Target, a BLUF domain-containing protein from Sphingomonadaceae: MYLRLVYISTMRRPLDEAECTQILAASRRNNGADGITGLLVAGGNRFLQLLEGPAAVVERCFHRIGRDPRHFAVVTLDRRETSERQCPDWAMGFLPGGCAADGASLGEIVEALVGPIADKNLKAQFTGFAQIQSAA

Starting design, a 77-residue minibinder: DKEEVIEQIRKNLERLRTEYKARGDDEPAALISKLLSVDNWADIDVSELRPLADEDEIYQSEIEAVMIHIAALRQLQ

Predicted complex (target, then binder):
Amino acid sequence: MYLRLVYISTMRRPLDEAECTQILAASRRNNGADGITGLLVAGGNRFLQLLEGPAAVVERCFHRIGRDPRHFAVVTLDRRETSERQCPDWAMGFLPGGCAADGASLGEIVEALVGPIADKNLKAQFTGFAQIQSAA
Amino acid sequence: DKEEVIEQIRKNLERLRTEYKARGDDEPAALISKLLSVDNWADIDVSELRPLADEDEIYQSEIEAVMIHIAALRQLQ
């Protein structure tokens, strides 16, 4: 059984590309050891994150994330226990200030990241986030 | 599915309205009441919530979460 959490949070300060790369590298290293996979998307001043893995490990990870000083106002959008894993590998999308470095929109980045996910509600939360950030 | 997303939107908006009334913030509470009165919740104009999401020091992430759920509902139509 797996626990799947989707949550949003607010950045205390804007992150640049190097900081996001460091966050992704640390996340892949730490979560890989714990069997946690997921998705991290940054847009505007918000993070939208998916964590998926064994329930006890996901709960500990989420508690640690809630204490991370780089963000605040952590709000859960979705919490589900499931027998099927939707995100087998850790991935990260990043769009500082609302525009990707290669000219790709946040919507394009998110569509690519969620492509492997079969659960339509899960995909819609991330594509909806991209839509909200792009409309601003 | 869509029914679950709709119920999450309703529950969150009703809770936020209660919180704003308790704070004495009648304008945001009235806005939320207006949004709750629409016939089809996919039709809620999320741009009306953007000022709250950008400016509310306490509830900004919760407002954005509602906006995301409404946008998700539209994509599930």

The site spanned a set of target strands, carrying Ile8, Thr10, Arg46, Val75 and Leu77, and a helical stretch from Lys120 to Gln133. The binder covered it mainly with helix 4, whose Ser61 and Glu64 made polar contacts on the strands, while Ala65, Ile68, Ala71 and Ala72 lay against a largely nonpolar surface. From helix 1, binder Glu4 formed a salt bridge with target Arg80. All structures and binding outcomes described here were computed, not measured. Each mutant was made from, and compared with, the working design, meaning the best one up to that point.

The first mutant changed Ala71 to Thr in helix 4, and predicted binding stayed about the same. Alanine had rested against target Gly128 and Ile132. Threonine kept both contacts and also reached target Gln131, while binder Gln8 lost its hydrogen bond to the target backbone. There appeared to be room for a small branched side chain but no benefit from it, so alanine stayed.

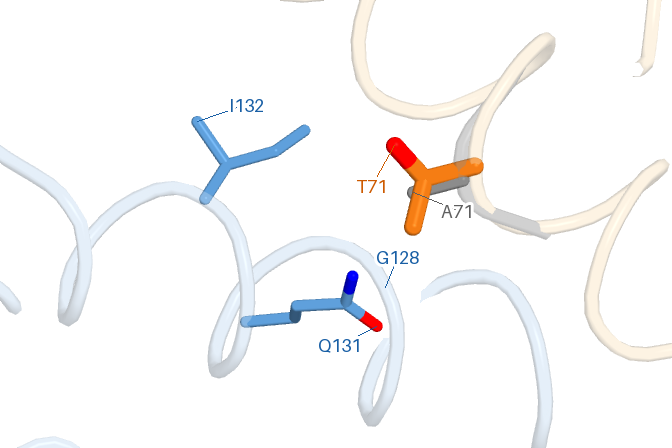
Binder Ala71 to Thr, with the old side chain in gray, the new one in orange and target Gly128, Gln131 and Ile132 in blue. Only one of the repeated predictions is pictured each time, with dashes for its possible hydrogen bonds; some don't hold up in repeat predictions, and the text doesn't count them.

Changing Gln60 to Asp, also in helix 4, was predicted to weaken binding. Glutamine had lain against target Thr10 and Phe72, whereas aspartate only grazed them. The shorter, charged side chain was probably less able to cover the aromatic ring. The substitution was dropped.

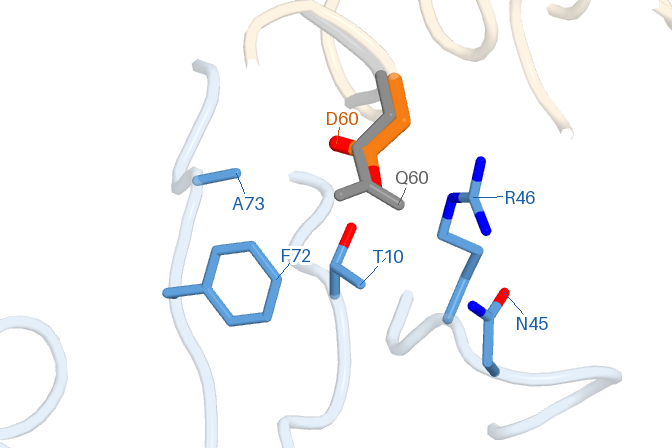
Binder Gln60 to Asp, with target Thr10, Arg46, Phe72 and Ala73.

Gln8 to Asn in helix 1, together with Met67 to Asn in helix 4, gave a better predicted binder. Both positions actually lost contact: residue 8 gave up its hydrogen bond to the backbone of target Leu77, and residue 67 drew back from target Ile132. Elsewhere, binder Glu4 and Val5 engaged target Asn121, while binder Glu64 lost its salt bridge to target Arg46. A closer fit at the start of helix 1 may have outweighed the losses, but neither substitution could be credited alone. Both entered the working design.

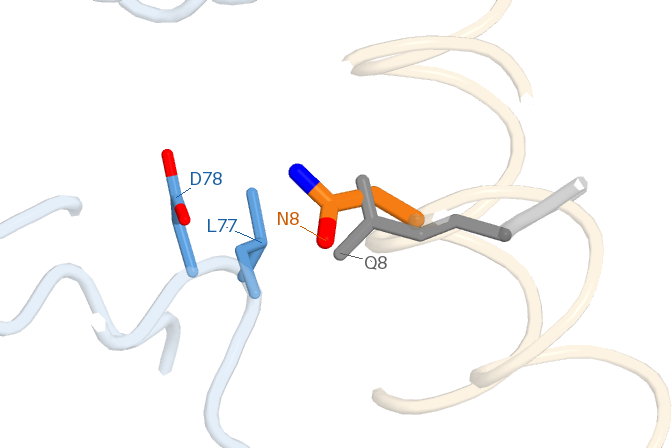
Binder Gln8 to Asn, beside target Leu77 and Asp78.

With His69 to Leu in helix 4, the modelled interaction got stronger. Leucine gave up histidine's hydrogen bond to the backbone of target Leu77 but still sat against target Leu77 and Gln125. An aliphatic side chain plausibly suited the neighbouring leucine better than a polar ring did. Helix 1 also gained polar contacts, from binder Glu4 to target Arg4 and from binder Glu7 and Asn8 to target Arg80. Leu69 was carried forward.

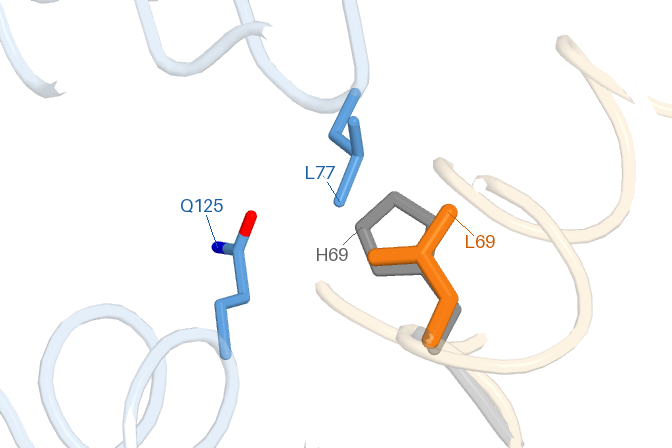
Binder His69 to Leu, with target Leu77 and Gln125.

The next mutant combined Ser61 to Met and Leu69 to Phe, both in helix 4, and predicted binding was much weaker. Serine had hydrogen-bonded to target Thr10 and the backbone of target Ala73. Methionine lost both bonds and spread toward target Ile8, Ser9 and Arg46. Phenylalanine touched the same residues as leucine had. Lost hydrogen bonds or added bulk at either position could have been responsible, and neither substitution was kept.

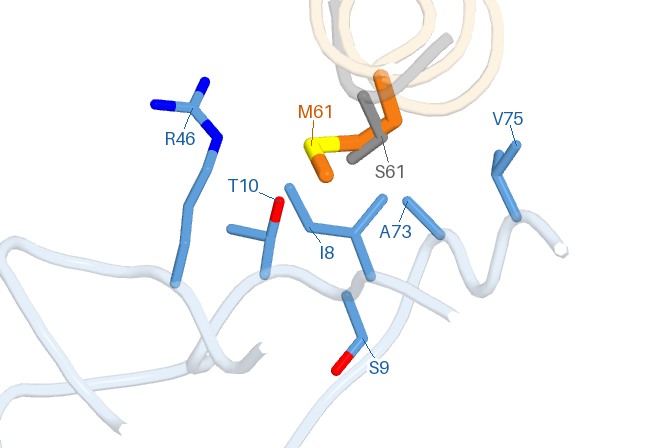
Binder Ser61 to Met, among target Ile8, Ser9, Thr10, Arg46, Ala73 and Val75.

Asp1 to Thr at the N-terminus, paired with Asn12 to Met in helix 1, made a far poorer predicted binder. Residue 1 kept its backbone hydrogen bond to target Asn121, and residue 12 still only brushed the target strand from Val75 to Leu77. Salt bridges from binder Glu4 to target Arg4 and binder Glu7 to target Arg80 disappeared, but contacts at the substituted positions did not explain so large a drop. The pair was discarded.

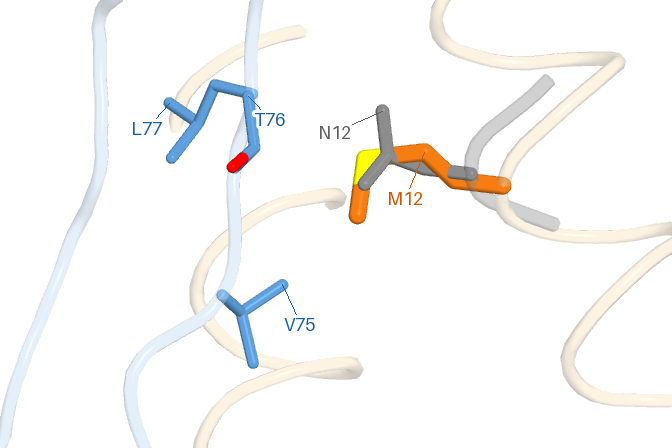
Binder Asn12 to Met, alongside target Val75, Thr76 and Leu77.

Introducing Glu7 to Trp in helix 1 and Ile68 to Phe in helix 4 weakened the modelled interaction. Tryptophan lost glutamate's salt bridge to target Arg80 and found no lasting partner. Phenylalanine stayed on target Phe129 but traded target Leu77 and Gln125 for Arg46 and Gln133. Either the missing charge pair or the altered packing in the middle of the site may have mattered. The working design was unchanged.

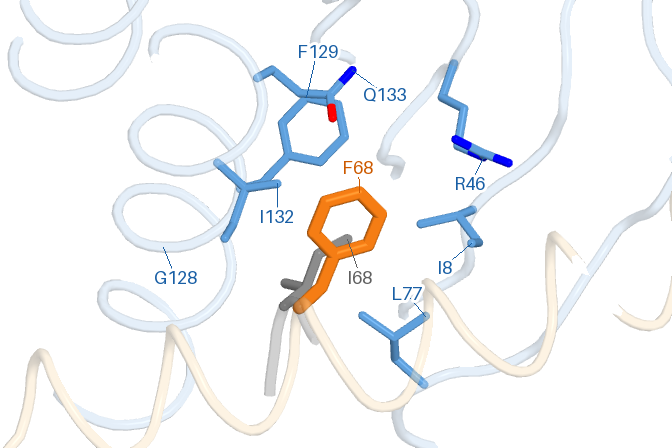
Binder Ile68 to Phe, with target Ile8, Arg46, Leu77, Phe129, Ile132 and Gln133.

Glu4 to Tyr in helix 1 and Trp41 to Tyr in a loop were together predicted to strengthen binding. Glutamate had formed salt bridges with target Arg4 and Arg80, but also sat near the like charge of target Asp119. The new tyrosine at position 4 hydrogen-bonded to target Arg4, Asp119 and the Leu122 backbone, and lay against target Arg80, Asp119 and Asn121. A neutral ring whose hydroxyl can both donate and accept plausibly suited this patch of mixed charge. Residue 41 had no stable target contact in either form, though its contribution was not tested separately. Both substitutions were adopted.

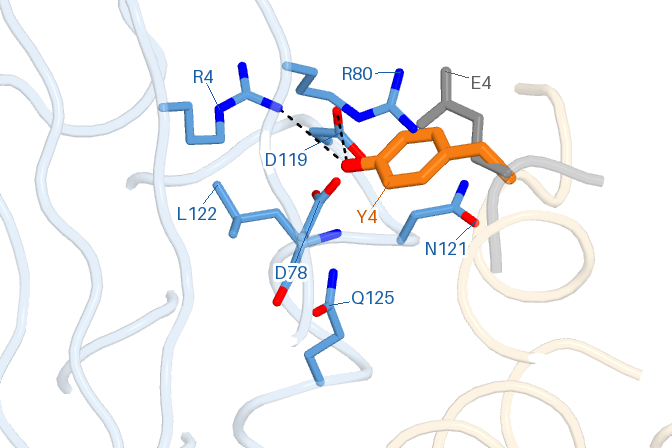
Binder Glu4 to Tyr, among target Arg4, Arg80, Asp119, Asn121 and Leu122.

Leu69 to Phe was then made alone, and the modelled interaction got much weaker. The ring still met target Leu77 and Gln125, but binder Tyr4 moved from target Asp119 toward Asp78, and binder Val5 lost its backbone hydrogen bond to target Asn121. This suggested that extra bulk at position 69 disturbed the seating of helix 1, and that Met61 need not have caused the drop in the earlier double mutant. Leucine was retained.

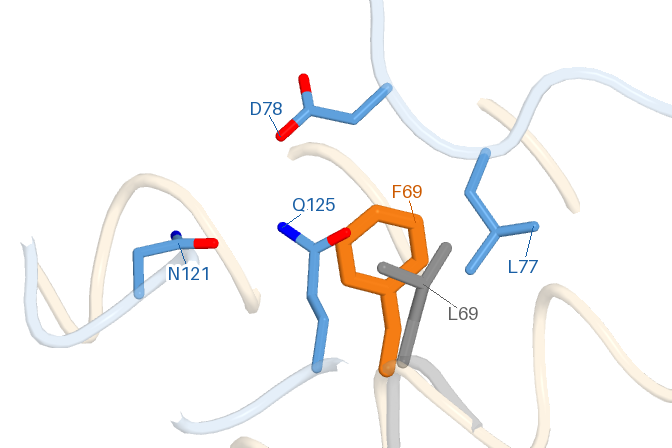
Binder Leu69 to Phe, with target Leu77, Asp78, Asn121 and Gln125.

A mutant carrying Tyr4 to Trp and Asn67 to Gly was a much poorer predicted binder. Tryptophan, larger and lacking the hydroxyl, rested only on target Arg80 and made none of tyrosine's hydrogen bonds. Residue 67 remained at the fringe of target Ile132, although glycine can destabilize a helix regardless of its contacts. The two effects could not be separated, and both substitutions were dropped.

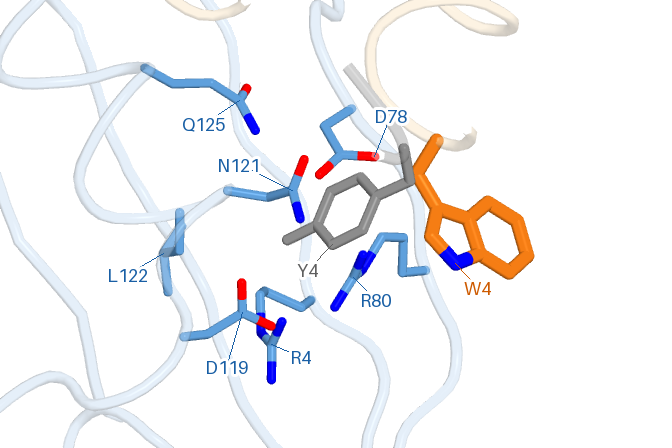
Binder Tyr4 to Trp, with target Arg4, Arg80, Asp119 and Asn121.

Glu57 to Ala and Asn67 to Gln, both in helix 4, left predicted binding essentially unchanged. Alanine kept contact with target Phe72 but lost glutamate's hydrogen bond to target Thr10 and salt bridge to target Arg46. Glutamine reached target Ile132, and binder Glu64 took up a salt bridge with target Arg46. These gains may have offset the losses. The pair was not carried forward.

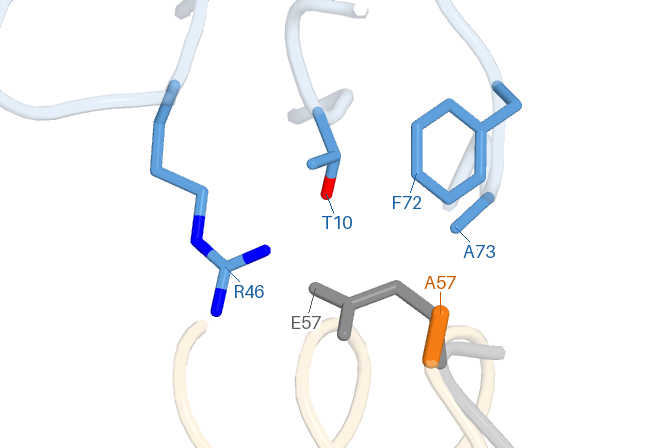
Binder Glu57 to Ala, near target Thr10, Arg46, Phe72 and Ala73.

Changing Glu3 to Ser in the N-terminal loop made little difference to the modelled interaction. Both side chains only skimmed target Asn121, so size and charge seemed to matter little at this peripheral position. The working design kept glutamate.

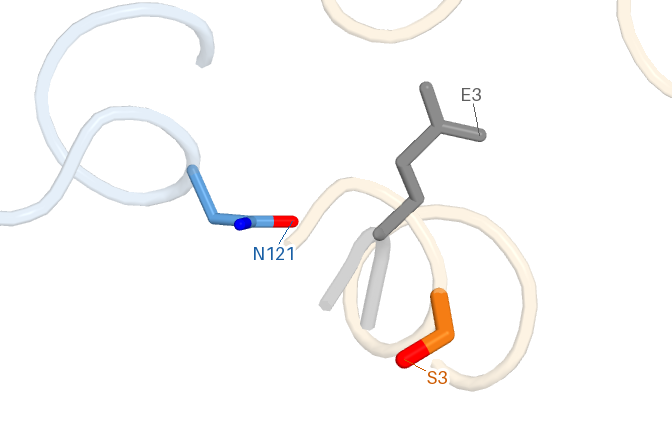
Binder Glu3 to Ser, beside target Asn121.

With Glu7 to Asp in helix 1 and Glu62 to Arg in helix 4, predicted binding was about level. Glu7 by now had only marginal contact with target Arg80, and the shorter aspartate had no steady contact. Arginine lay against target Val75 as glutamate had, suggesting that this contact relied on the side chain's carbon stem more than its charge. Neither substitution was taken up.

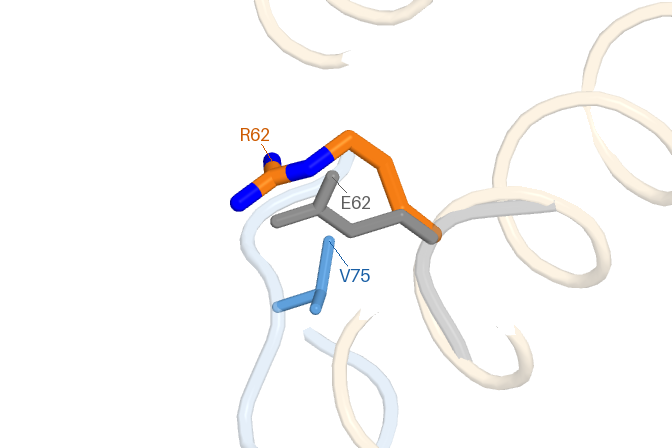
Binder Glu62 to Arg, beside target Val75.

The adjacent helix 4 substitutions Glu64 to Tyr and Ala65 to Arg were predicted to weaken binding sharply. Both added contacts: tyrosine reached target Phe129, Ile132 and Gln133, and arginine reached target Val75 and the Thr76 backbone. Binder Tyr4, however, lost its hold on target Asp119 and its packing against target Asn121. Larger side chains in the middle of the interface may have made their contacts at the expense of helix 1. The mutant was set aside.

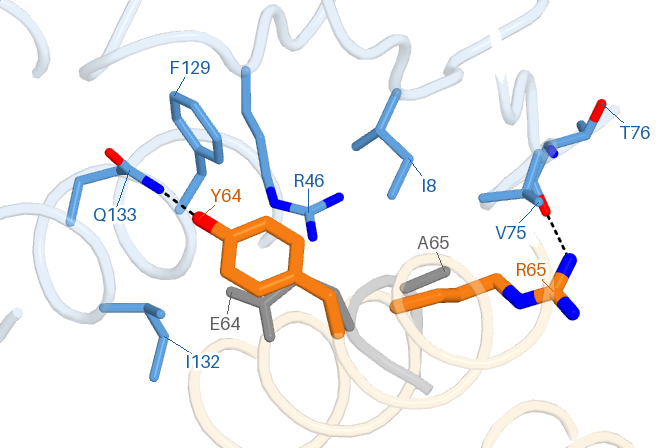
Binder Glu64 to Tyr and Ala65 to Arg, with target Ile8, Arg46, Val75, Thr76, Phe129 and Gln133.

After Glu64 to Asp alone, the modelled interaction was about as strong as before. Glutamate had leaned on target Ile8 and Arg46, whereas aspartate formed a salt bridge with that arginine. Nearby, binder Glu57 and Ser61 lost their hydrogen bonds to target Thr10. Either acid apparently suited this position beside a positive charge, and glutamate remained.

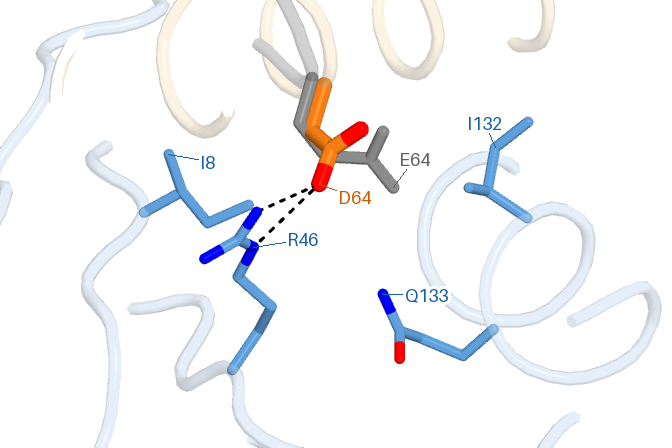
Binder Glu64 to Asp, with target Ile8, Arg46, Ile132 and Gln133.

Tyr4 to Asp and Val5 to His, neighbours in helix 1, made predicted binding far weaker. Aspartate held no stable target contact, histidine stayed against target Asn121 without valine's backbone hydrogen bond, and the binder shifted on the target. A short acid probably could not fill tyrosine's place and may have been repelled by target Asp119, though histidine could also have contributed. Both were rejected.

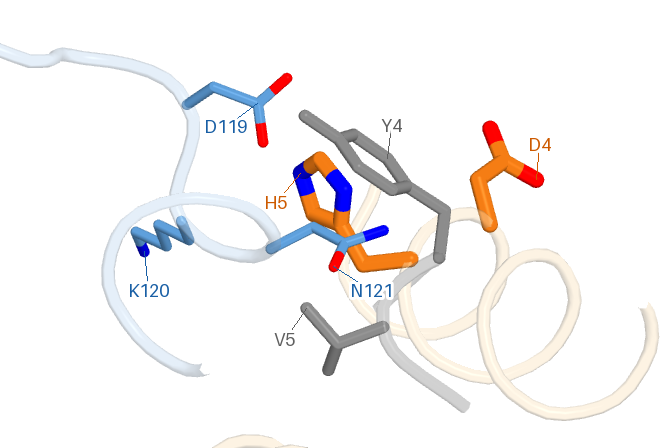
Binder Tyr4 to Asp and Val5 to His near target Asp119, Lys120 and Asn121, with the old binder laid onto the new pose.

Combining Asn8 to Leu with Ile68 to Tyr produced a poorer predicted binder. Leucine still touched target Asp78 but could not hydrogen-bond to it as asparagine had. Tyrosine, like phenylalanine earlier at position 68, left target Leu77 and Gln125 and extended toward target Arg46 and Gln133. The repeated pattern hinted that an aromatic ring fitted less well than isoleucine, although neither ring was tested alone. The pair was not kept.

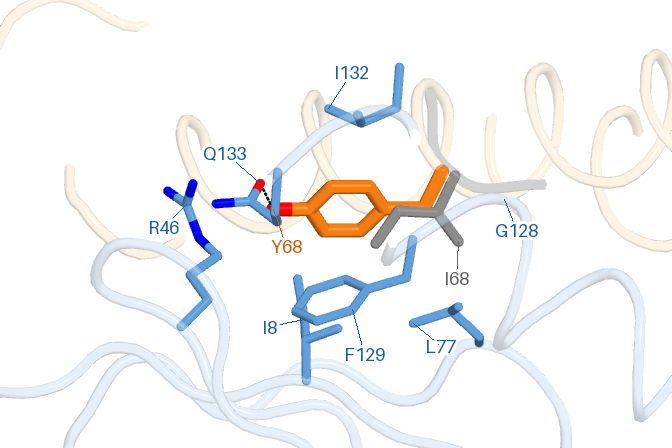
Binder Ile68 to Tyr, with target Ile8, Arg46, Leu77, Phe129 and Gln133.

For Val5 to Gln in helix 1 with Ala65 to Trp in helix 4, the modelled interaction got much weaker. The mutant could not be placed reliably on the target, so its contacts were unknown. Valine had sat against target Asn121 and alanine against target Leu77. Tryptophan may simply have been too large for alanine's space, but that remained a guess. The working design stood.

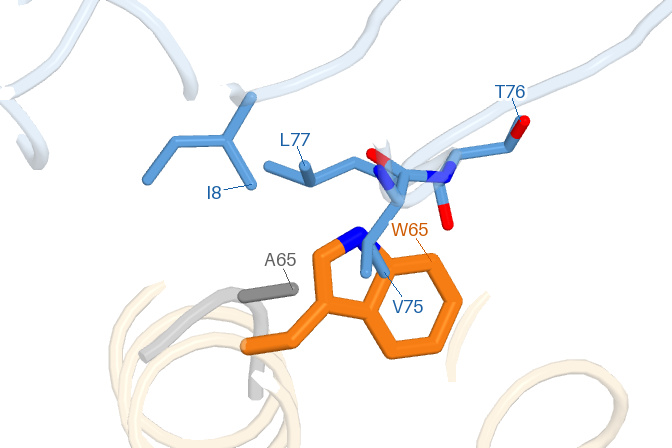
Binder Ala65 to Trp, laid onto the earlier design's pose, with target Ile8, Val75, Thr76 and Leu77.

Tyr4 to Phe together with Glu64 to Ser was predicted to weaken binding. Phenylalanine retained only the packing against target Arg80, losing the hydrogen bonds that tyrosine had made. Serine hydrogen-bonded to target Arg46 but no longer covered target Ile8. The result was consistent with a role for the tyrosine hydroxyl, although the smaller residue at position 64 could have shared the cost. Neither substitution was retained.

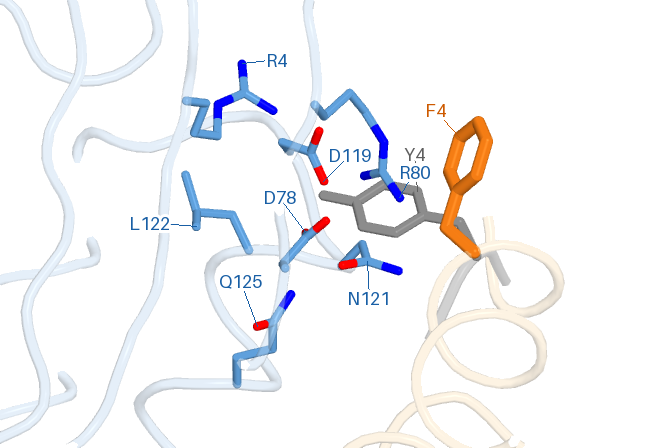
Binder Tyr4 to Phe, among target Arg4, Arg80, Asp119, Asn121 and Leu122.

The best design overall carried Glu4 to Tyr, Gln8 to Asn, Trp41 to Tyr, Met67 to Asn and His69 to Leu. It was a far better predicted binder than the starting design, and its interface was modelled with confidence.

Final design: DKEYVIENIRKNLERLRTEYKARGDDEPAALISKLLSVDNYADIDVSELRPLADEDEIYQSEIEAVNILIAALRQLQ

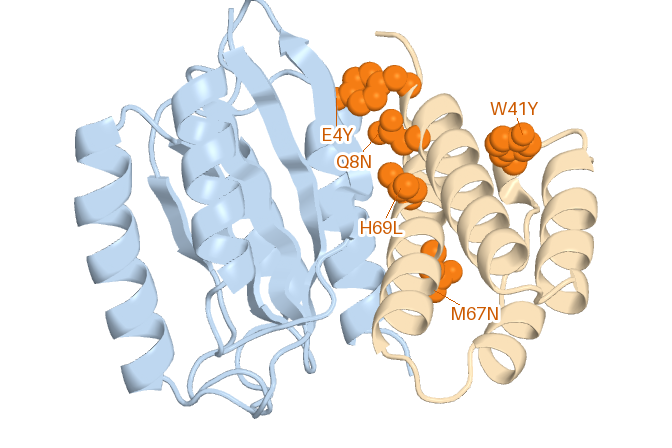
The whole final complex, with the target in pale blue, the binder in pale orange and side chains that differ from the start as orange spheres.

Against this target, the predictions favored a helix with compact nonpolar side chains in the middle of the site: binder Ala65, Ile68 and Leu69 around target Leu77, followed by Ala71, Ala72 and Leu76 along the target's helical stretch. The clearest evidence was at position 69, where single substitutions put leucine ahead of histidine and far ahead of phenylalanine. Polar residues flanked this core, with binder Glu57 and Ser61 at target Thr10 and Arg46, either acid at position 64, and binder Gln75 at target Thr127 and Gln131. Binder positions 3, 57, 62 and 71 tolerated the changes tried.

On helix 1, the favored arrangement had binder Tyr4 linking target Arg4, Asp119 and the Leu122 backbone, binder Val5 on target Asn121, and binder Asn8 hydrogen-bonding to target Asp78. Every mutant that replaced Tyr4 had weaker predicted binding, though each carried a second substitution. The predictions argued against phenylalanine at position 69 and, less directly because they came in pairs, against bulky residues at 61, 64 and 65 and aromatic rings at 68. They favored keeping both helices seated over adding contacts with larger side chains on helix 4.